# Side chain by side chain: a minibinder against a YqiA/YcfP hydrolase

Our target was a YqiA/YcfP family alpha/beta fold hydrolase from Alcaligenaceae. The site was a largely nonpolar face of one helix, together with the loops around it.

Target sequence: MRADGAGTHPAGPAAIVYLHGFRSSPASFKSCRMASALDALELGDRFHAPTLPPSPSLALRLAIAVCQVALDGADPATELVIVGSSLGGLYATAAAERLGCRAVLINPAVDVGRDLSPLVGTHTLFHDPSQSFDFLPSYVDELRAIAPATITRPERYFLIAATGDEVLDWRDADRLYAGARKTIVQGGDHGLSDFDRHLPAILDFCGIDAGRPAAG

Starting 70-residue minibinder: MSKELKRDFLEVIRLLAERTPDNEEPIKRIVERFQEAAKTSDDPLLLYRLFLLEHQYEYYFGEGGRFKRN

Predicted structure:
């Protein structure tokens, strides 16, 4: 029986963690829109968007630590949702398989050899081209070690993929997330520039009632 | 790990997301609190989280900075 003596708990999970993609950061458009939506619902304290280091092993370890600290012992199956974009989607699935939580995957990276191994080299950040980082050859080995070959419990996943993704082949994600909830956008792009149209469905998947805008 | 240290950990995550040099000193103080707690604790989880925070601090504010090549 749930304890009700301390009042009603706020709707939705205790923690929502956003994992950005390659060359991105928590300043990404999608991260900021999620933060704003949750702030408007007075749930902003539940949102966390770590800045991921270039090392995939360290990125995943940091992501999991953030999830575990934010959960504070609560059940990840009901209280944690990880939202990941592109490379952050690979991390989100890897973390969700380990933690037993839900995840939303936005144009996730799947194929390490074809799509991620060519990234070795020096790159700039999208939001600040004066800043750069190195993606080392050893990081490809780290990605191979952490990339999920399959998913378990497809009901825990929500795939959003665009058929117009100019960076990744959406069909790889469609195959990996077989049985999951899916929105396959006809056209669109890798960045999911129409993200705002999908945000209500993402919040619904999180178990958050975002409400509707007031009628006219 | 105490509730205070858990809040401190998440505060580092929030401060790093803001990407401002003014956040170096608050983050350093948090790392120092974790280091002090680690002197009197055998908790492997505390030690592991300290490792992650030290890596984050060094990566962003250490000799190399976040955006210098590794």
């Amino acid at each position: 029986m749930r304890a009700d003596g301390a009042g009603t708990h706020p709707a939705g999970p205790a923690a929502i963690v956003y994992l950005h993609g390659f060359r991105s950061s928590p300043a990404s458009f999608k991260s900021c829109r999620m933060a704003s939506a949750l702030d408007a619902l007075e749930l902003g304290d539940r949102f966390h968007a770590p800045t991921l280091p270039p090392s995939p092993s360290l990125a995943l370890r940091l992501a999991i630590a953030v999830c575990q600290v934010a959960l504070d012992g609560a059940d990840p199956a009901t209280e944690l949702v990880i939202v990941g974009s592109s490379l952050g989607g690979l991390y989100a699935t890897a973390a969700a398989e380990r933690l037993g939580c839900r995840a939303v995957l936005i144009n996730p990276a799947v194929d390490v050899g074809r799509d991620l191994s060519p990234l070795v080299g020096t790159h700039t950040l999208f939001h600040d081209p004066s800043q750069s980082f190195d993606f080392l050859p050893s990081y490809v080995d780290e990605l191979r070690a952490i990339a999920p070959a399959t998913i378990t419990r497809p009901e825990r996943y929500f795939l959003i993929a665009a058929t117009g993704d100019e960076v990744l082949d959406w069909r790889d994600a469609d195959r990996l997330y077989a049985g999951a909830r899916k929105t396959i956008v006809q056209g669109g792009d890798h960045g999911l520039s129409d993200f705002d149209r999908h945000l209500p469905a993402i919040l619904d998947f999180c178990g958050i009632d975002a409400g509707r805008p007031a009628a006219g | 790990m105490s509730k205070e240290l858990k809040r401190d950990f998440l505060e580092v995550i929030r401060l790093l997301a803001e990407r401002t040099p003014d956040n170096e000193e608050p983050i350093k103080r948090i790392v120092e609190r974790f280091q002090e707690a680690a002197k009197t604790s055998d908790d492997p989880l505390l030690l592991y989280r300290l490792f992650l925070l030290e890596h984050q601090y060094e990566y962003y504010f250490g000799e190399g900075g976040r955006f210098k090549r590794n």

The target helix presented Leu58, Arg61, Leu62, Ala65, Val66 and Val69, with Asp72 just beyond it, and the binder met it mainly with helices 1 and 3. All the structures and binding outcomes we will look at were computed, and none was measured.

## Trial 1: Leu10 to Val and Ala17 to Ser

Changing Leu10 to Val and Ala17 to Ser gave a large predicted loss. In binder helix 1, Leu10 had rested against target His48, Val69 and Ala70, and Ala17 against target Pro26. The variant could not be placed reliably. Shorter reach or added polarity may have been responsible, and the starting design stayed.

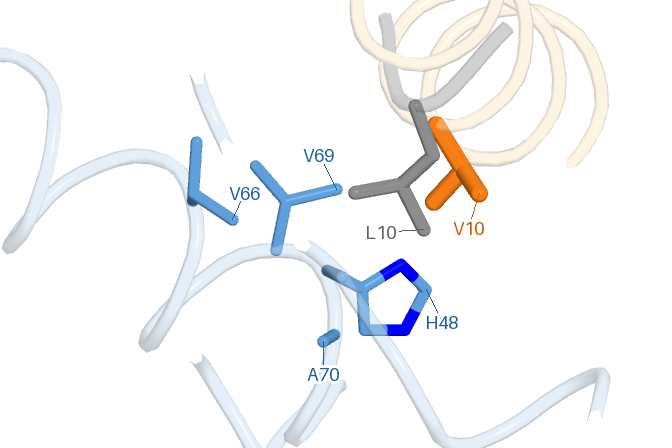
Leu10 to Val, overlaid on the earlier pose, with the old side chain gray, the new one orange, and target His48, Val66, Val69 and Ala70 blue. Each close-up shows one of several predicted models, with close polar atoms joined by dashes; the text counts only contacts that most of the models share.

## Trial 2: Lys6 to Arg

Lys6 to Arg was predicted to bind far worse than the starting design. This helix 1 lysine had lain along target Val69 and formed a salt bridge with target Asp72. Arginine kept the charge but gave no dependable pose, so perhaps its broad, flat tip fitted less well.

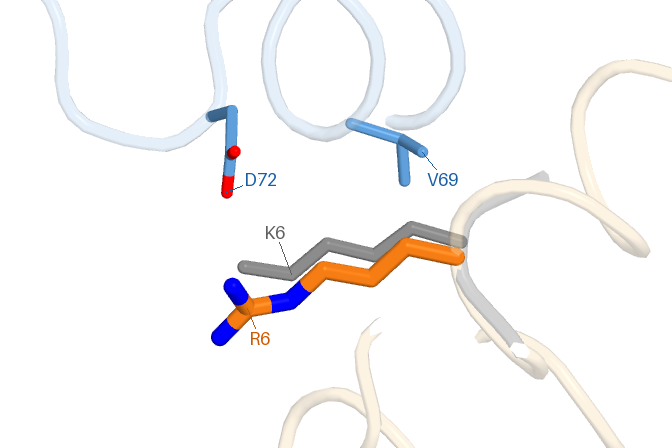
Lys6 to Arg, overlaid on the earlier pose beside target Val69 and Asp72.

## Trial 3: Phe9 to Ile and Arg66 to Pro

Phe9 to Ile with Arg66 to Pro ranked far worse. Phe9, in helix 1, had covered target Ala65, Val66 and Val69, while the binder's loop residue Arg66 only grazed target Leu125 and Ser132. The variant's placement was uncertain. Losing the ring seemed the likelier cause, although proline could have distorted the loop.

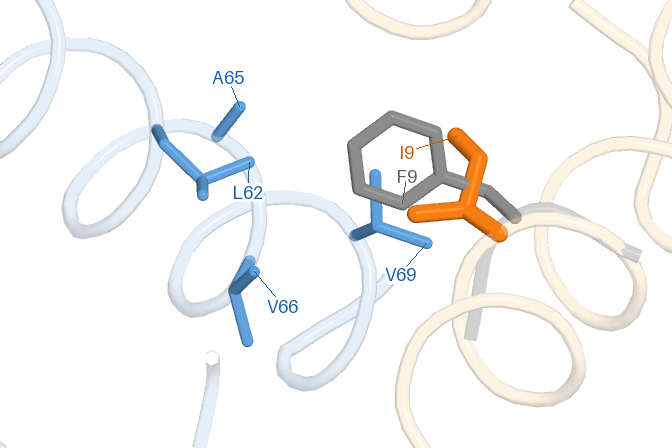
Phe9 to Ile, overlaid on the earlier pose near target Leu62, Ala65, Val66 and Val69.

## Trial 4: Phe9 to Tyr and Leu52 to Lys

Together, Phe9 to Tyr and Leu52 to Lys were expected to hurt badly. Tyrosine added a hydroxyl to the ring facing the nonpolar patch. Lysine put a charge in helix 3, where leucine had brushed target Arg61, Leu62 and Ala65. Either group may have been costly to bury, but no reliable complex emerged to tell us.

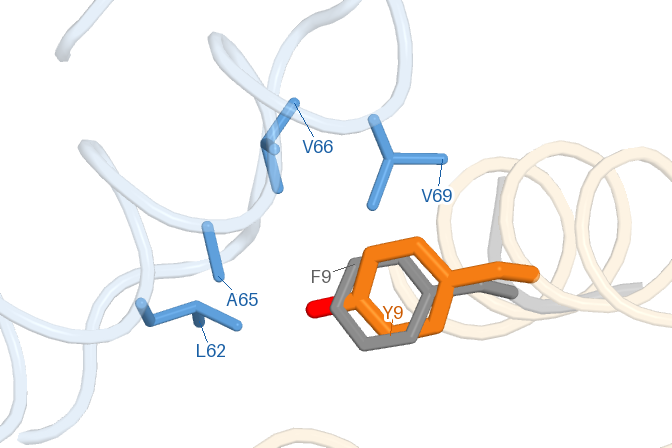
Phe9 to Tyr, overlaid on the earlier pose near target Leu62, Ala65, Val66 and Val69.

## Trial 5: Arg49 to Thr

Arg49 to Thr was predicted to improve binding. The helix 3 arginine had leaned on target Val69, whereas threonine only skimmed it and Ala65.

Now look at the neighbors. Binder Leu45 settled against target Val69, and binder Tyr48 gained contact with target Ala65 and a hydrogen bond to the backbone of target Arg61. Binder Lys6 lost its packing against target Asp72 but kept the salt bridge. Removing a long, charged side chain plausibly let helix 3 sit more snugly. This became the best design so far.

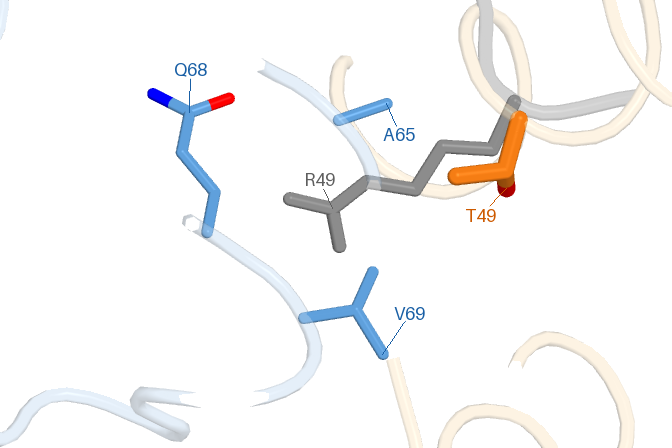
Arg49 to Thr beside target Ala65, Gln68 and Val69.

## Trial 6: Phe51 to Met

With Thr49 carried forward, Phe51 to Met ranked about the same and was not kept. The helix 3 ring had contacted target Leu58 and Arg61, while methionine scarcely reached Arg61. Binder Arg66 also lost a hydrogen bond to target Gln131. Apparently these contacts contributed little.

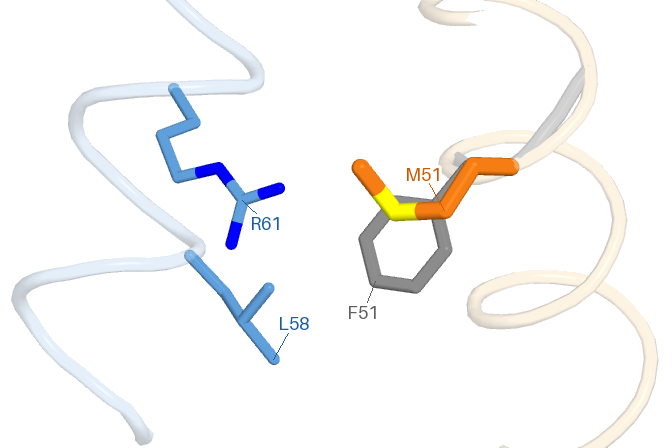
Phe51 to Met beside target Leu58 and Arg61.

## Trial 7: Lys6 to Tyr and Phe9 to Trp

Lys6 to Tyr plus Phe9 to Trp brought a large predicted loss, with no trustworthy pose. Tyrosine lacked the charge that had paired with target Asp72, and tryptophan may have crowded target Ala65, Val66 and Val69. We could not separate the effects.

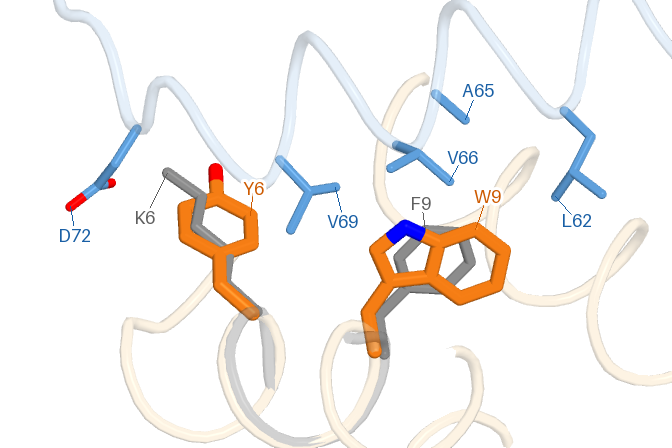
Phe9 to Trp and Lys6 to Tyr, overlaid on the earlier pose near target Ala65, Val66, Val69 and Asp72.

## Trial 8: Leu45 to Arg and Tyr60 to Phe

Leu45 to Arg and Tyr60 to Phe, both in helix 3, left predicted binding essentially unchanged. Arginine gave up leucine's contact with target Val69 and found no steady partner, while phenylalanine nestled against target Thr51, which tyrosine had only grazed. Binder Tyr48 left target Ala65 and traded its hydrogen bond to the backbone of target Arg61 for another to that residue. Gains and losses may have cancelled, and neither mutation was kept.

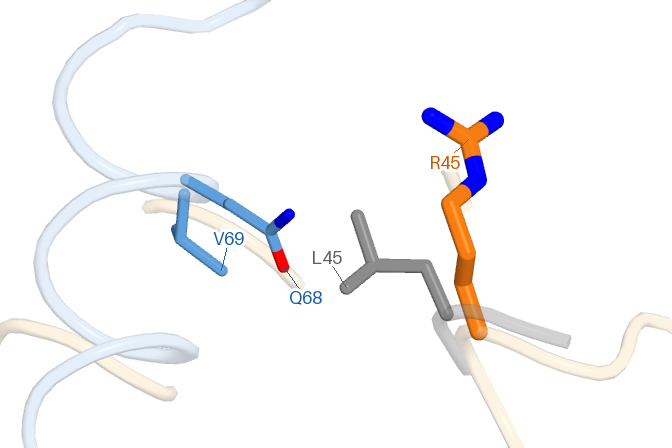
Leu45 to Arg beside target Gln68 and Val69.

## Trial 9: Gln56 to Trp

Gln56 to Trp was predicted to impair binding. In the best design so far, this helix 3 glutamine lightly touched target Thr51, Pro53 and Leu62. Tryptophan made fuller contact with Leu62, so the contacts did not explain the loss.

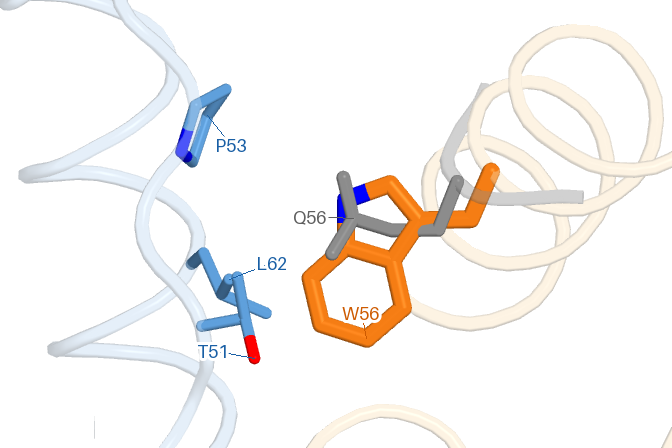
Gln56 to Trp beside target Thr51, Pro53 and Leu62.

## Trial 10: His55 to Asn

His55 to Asn ranked level with the best design so far and was set aside. The helix 3 histidine had lain against target Leu58, which asparagine hardly reached, and binder Arg66 lost its hydrogen bond to target Gln131. This end of the site seemed forgiving.

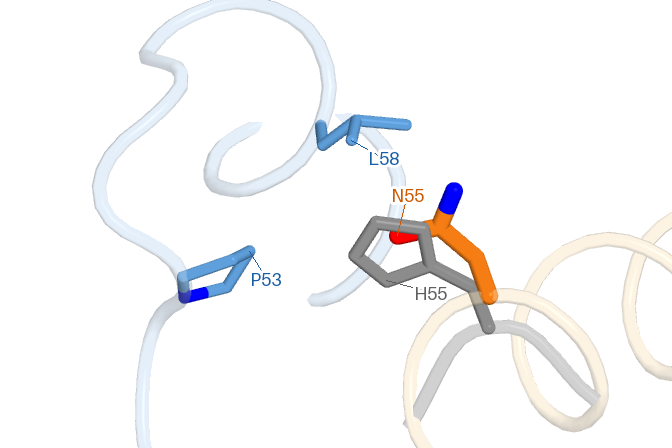
His55 to Asn beside target Pro53 and Leu58.

## Trial 11: Leu52 to Arg

With Leu52 to Arg, the design was predicted to bind far worse. Leucine had fitted against target Arg61 and Leu62, and the variant found no convincing pose. A positive charge probably sat poorly between an arginine and a leucine, which would also fit the lysine in trial 4.

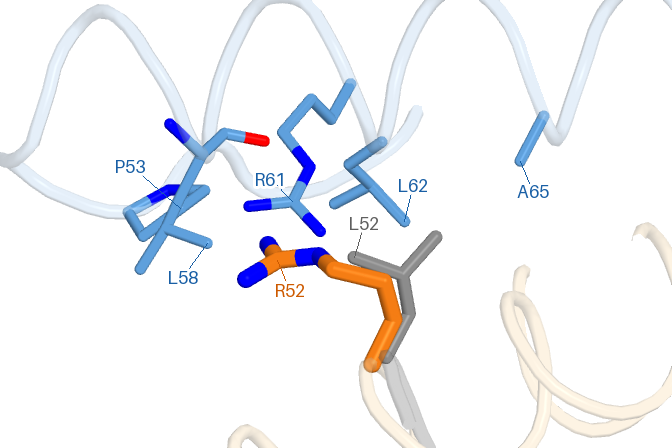
Leu52 to Arg, overlaid on the earlier pose near target Leu58, Arg61, Leu62 and Ala65.

## Trial 12: Phe9 to Trp and Ile13 to Arg

Phe9 to Trp combined with Ile13 to Arg ranked far worse. Ile13, one helical turn from Phe9, had sat against target Pro50 and Val66. The new arrangement was unresolved, but either an oversized ring or a buried charge could have disrupted this nonpolar cluster.

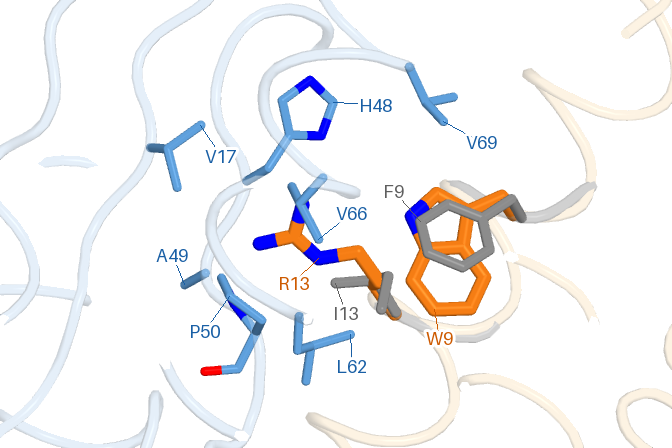
Ile13 to Arg and Phe9 to Trp, overlaid on the earlier pose near target His48, Pro50, Val66 and Val69.

## Trial 13: Phe9 to Leu and Ile13 to Leu

Phe9 to Leu and Ile13 to Leu were predicted to impair binding severely. Both positions stayed nonpolar, yet the binder no longer had a clear placement over target Pro50, Val66 and Val69. That suggested shape mattered at one or both.

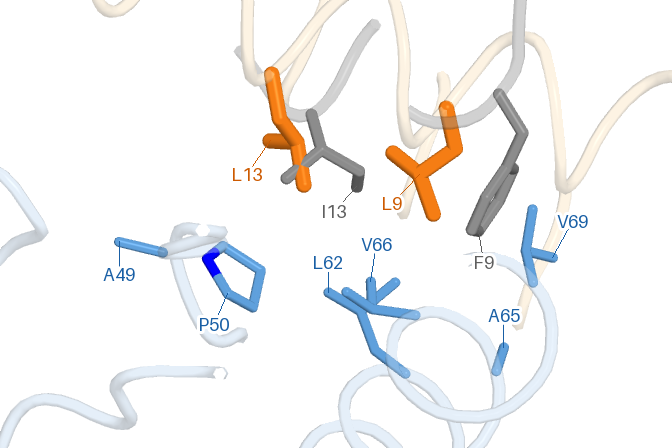
Ile13 to Leu and Phe9 to Leu beside target Pro50, Ala65, Val66 and Val69.

## Trial 14: Leu10 to Asn

For Leu10 to Asn, the predicted loss was large. Asparagine kept only glancing contact with target His48 and Val69 and lost Ala70. Elsewhere, binder Lys6 regained packing against target Asp72, and binder Arg66 lost its hydrogen bond to target Gln131. A polar amide was probably a poor substitute for leucine's nonpolar surface.

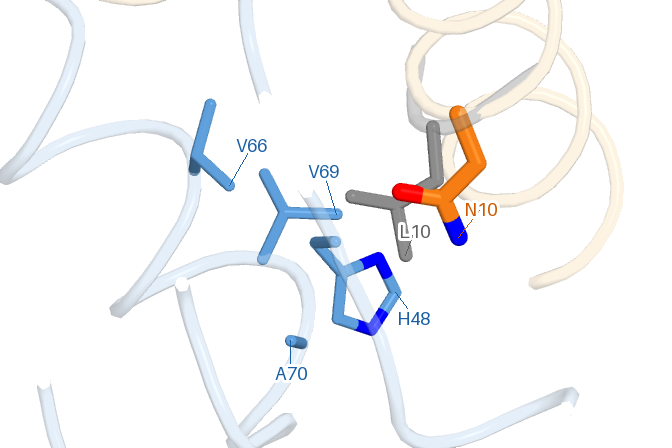
Leu10 to Asn beside target His48, Val66, Val69 and Ala70.

## Trial 15: Phe9 to Val

Phe9 to Val ranked far worse. Here position 9 changed alone, and that was enough to leave the pose in doubt. Valine was presumably too small to span target Ala65, Val66 and Val69 as the ring had.

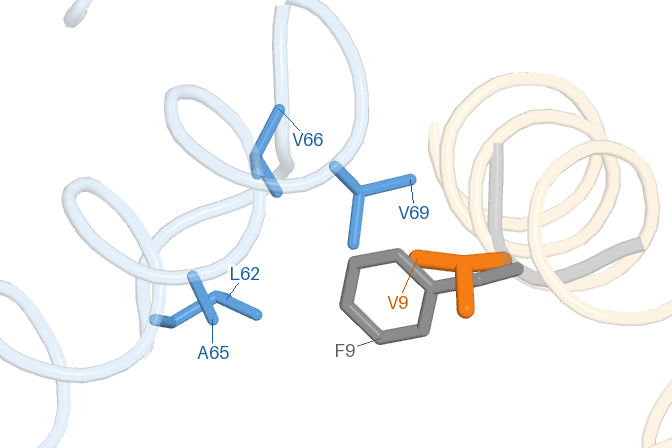
Phe9 to Val beside target Leu62, Ala65, Val66 and Val69.

## Trial 16: Lys3 to Tyr and Ile13 to Leu

Lys3 to Tyr with Ile13 to Leu was expected to hurt greatly. Lys3, early in helix 1, had formed a salt bridge with target Asp72, whereas tyrosine made no lasting contact. Leucine still met target Pro50 and Val66. The salt bridge was the visible loss, but Leu13 also appeared in trial 13, so a subtler misfit remained possible.

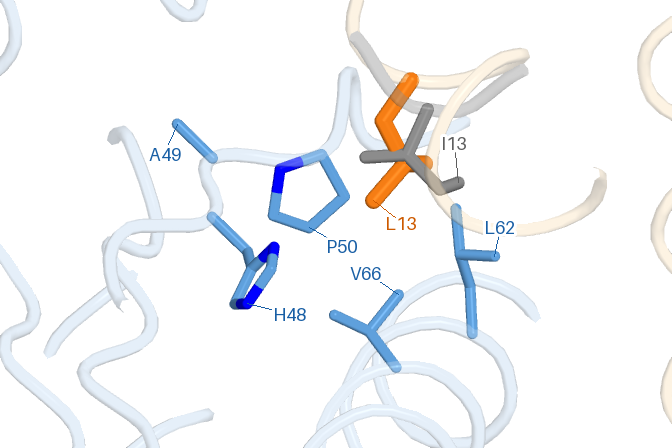
Ile13 to Leu beside target His48, Ala49, Pro50, Leu62 and Val66.

## Trial 17: Tyr48 to Glu and Arg66 to Val

Tyr48 to Glu and Arg66 to Val produced a predicted gain, and both were kept. In helix 3, tyrosine had rested on target Arg61 and Ala65 and hydrogen-bonded to the Arg61 backbone. Glutamate replaced all this with a salt bridge to Arg61. In the binder's loop, valine gave up the hydrogen bond to target Gln131 and merely brushed it. The new charge pair was a plausible explanation, though neither mutation was tried alone.

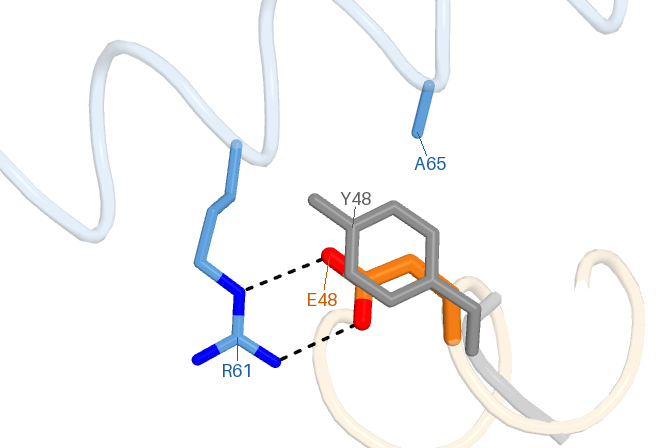
Tyr48 to Glu beside target Arg61 and Ala65.

## The final design: Tyr48 to Glu, Arg49 to Thr and Arg66 to Val

The design from trial 17 was the best overall. It was predicted to bind far better than the start, and its interface was modelled with confidence.

Final sequence: MSKELKRDFLEVIRLLAERTPDNEEPIKRIVERFQEAAKTSDDPLLLETLFLLEHQYEYYFGEGGVFKRN

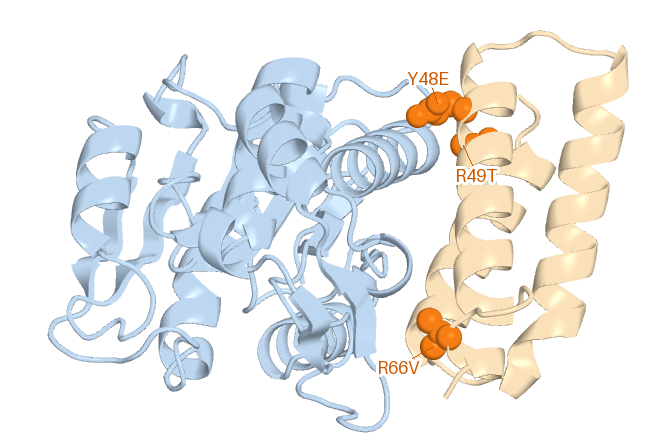
The whole final complex, with the target pale blue, the binder pale orange, and side chains that differ from the start as orange spheres.

## What this target wanted from a binder

The predictions favored a closely fitted nonpolar core on binder helix 1: Phe9 across target Ala65, Val66 and Val69, Leu10 against target His48, Val69 and Ala70, and Ile13 against target Pro50 and Val66. Every variant that altered this core ranked far worse, although Ile13 was never changed alone.

Around the core, they favored complementary charges, with binder Lys3 and Lys6 facing target Asp72, and binder Glu48, introduced alongside Val66, facing target Arg61. Helix 3 ranked best with a small threonine at 49 and a nonpolar leucine at 52. Binder positions 51 and 55, and the pair 45 and 60, tolerated the replacements tried.

As for what to avoid, the predictions argued against a small side chain at binder position 9, a polar one at 10, positive charge at 52 and tryptophan at 56. They also cautioned against trusting a swap because it looked conservative, since even arginine in place of Lys6 brought a large predicted loss.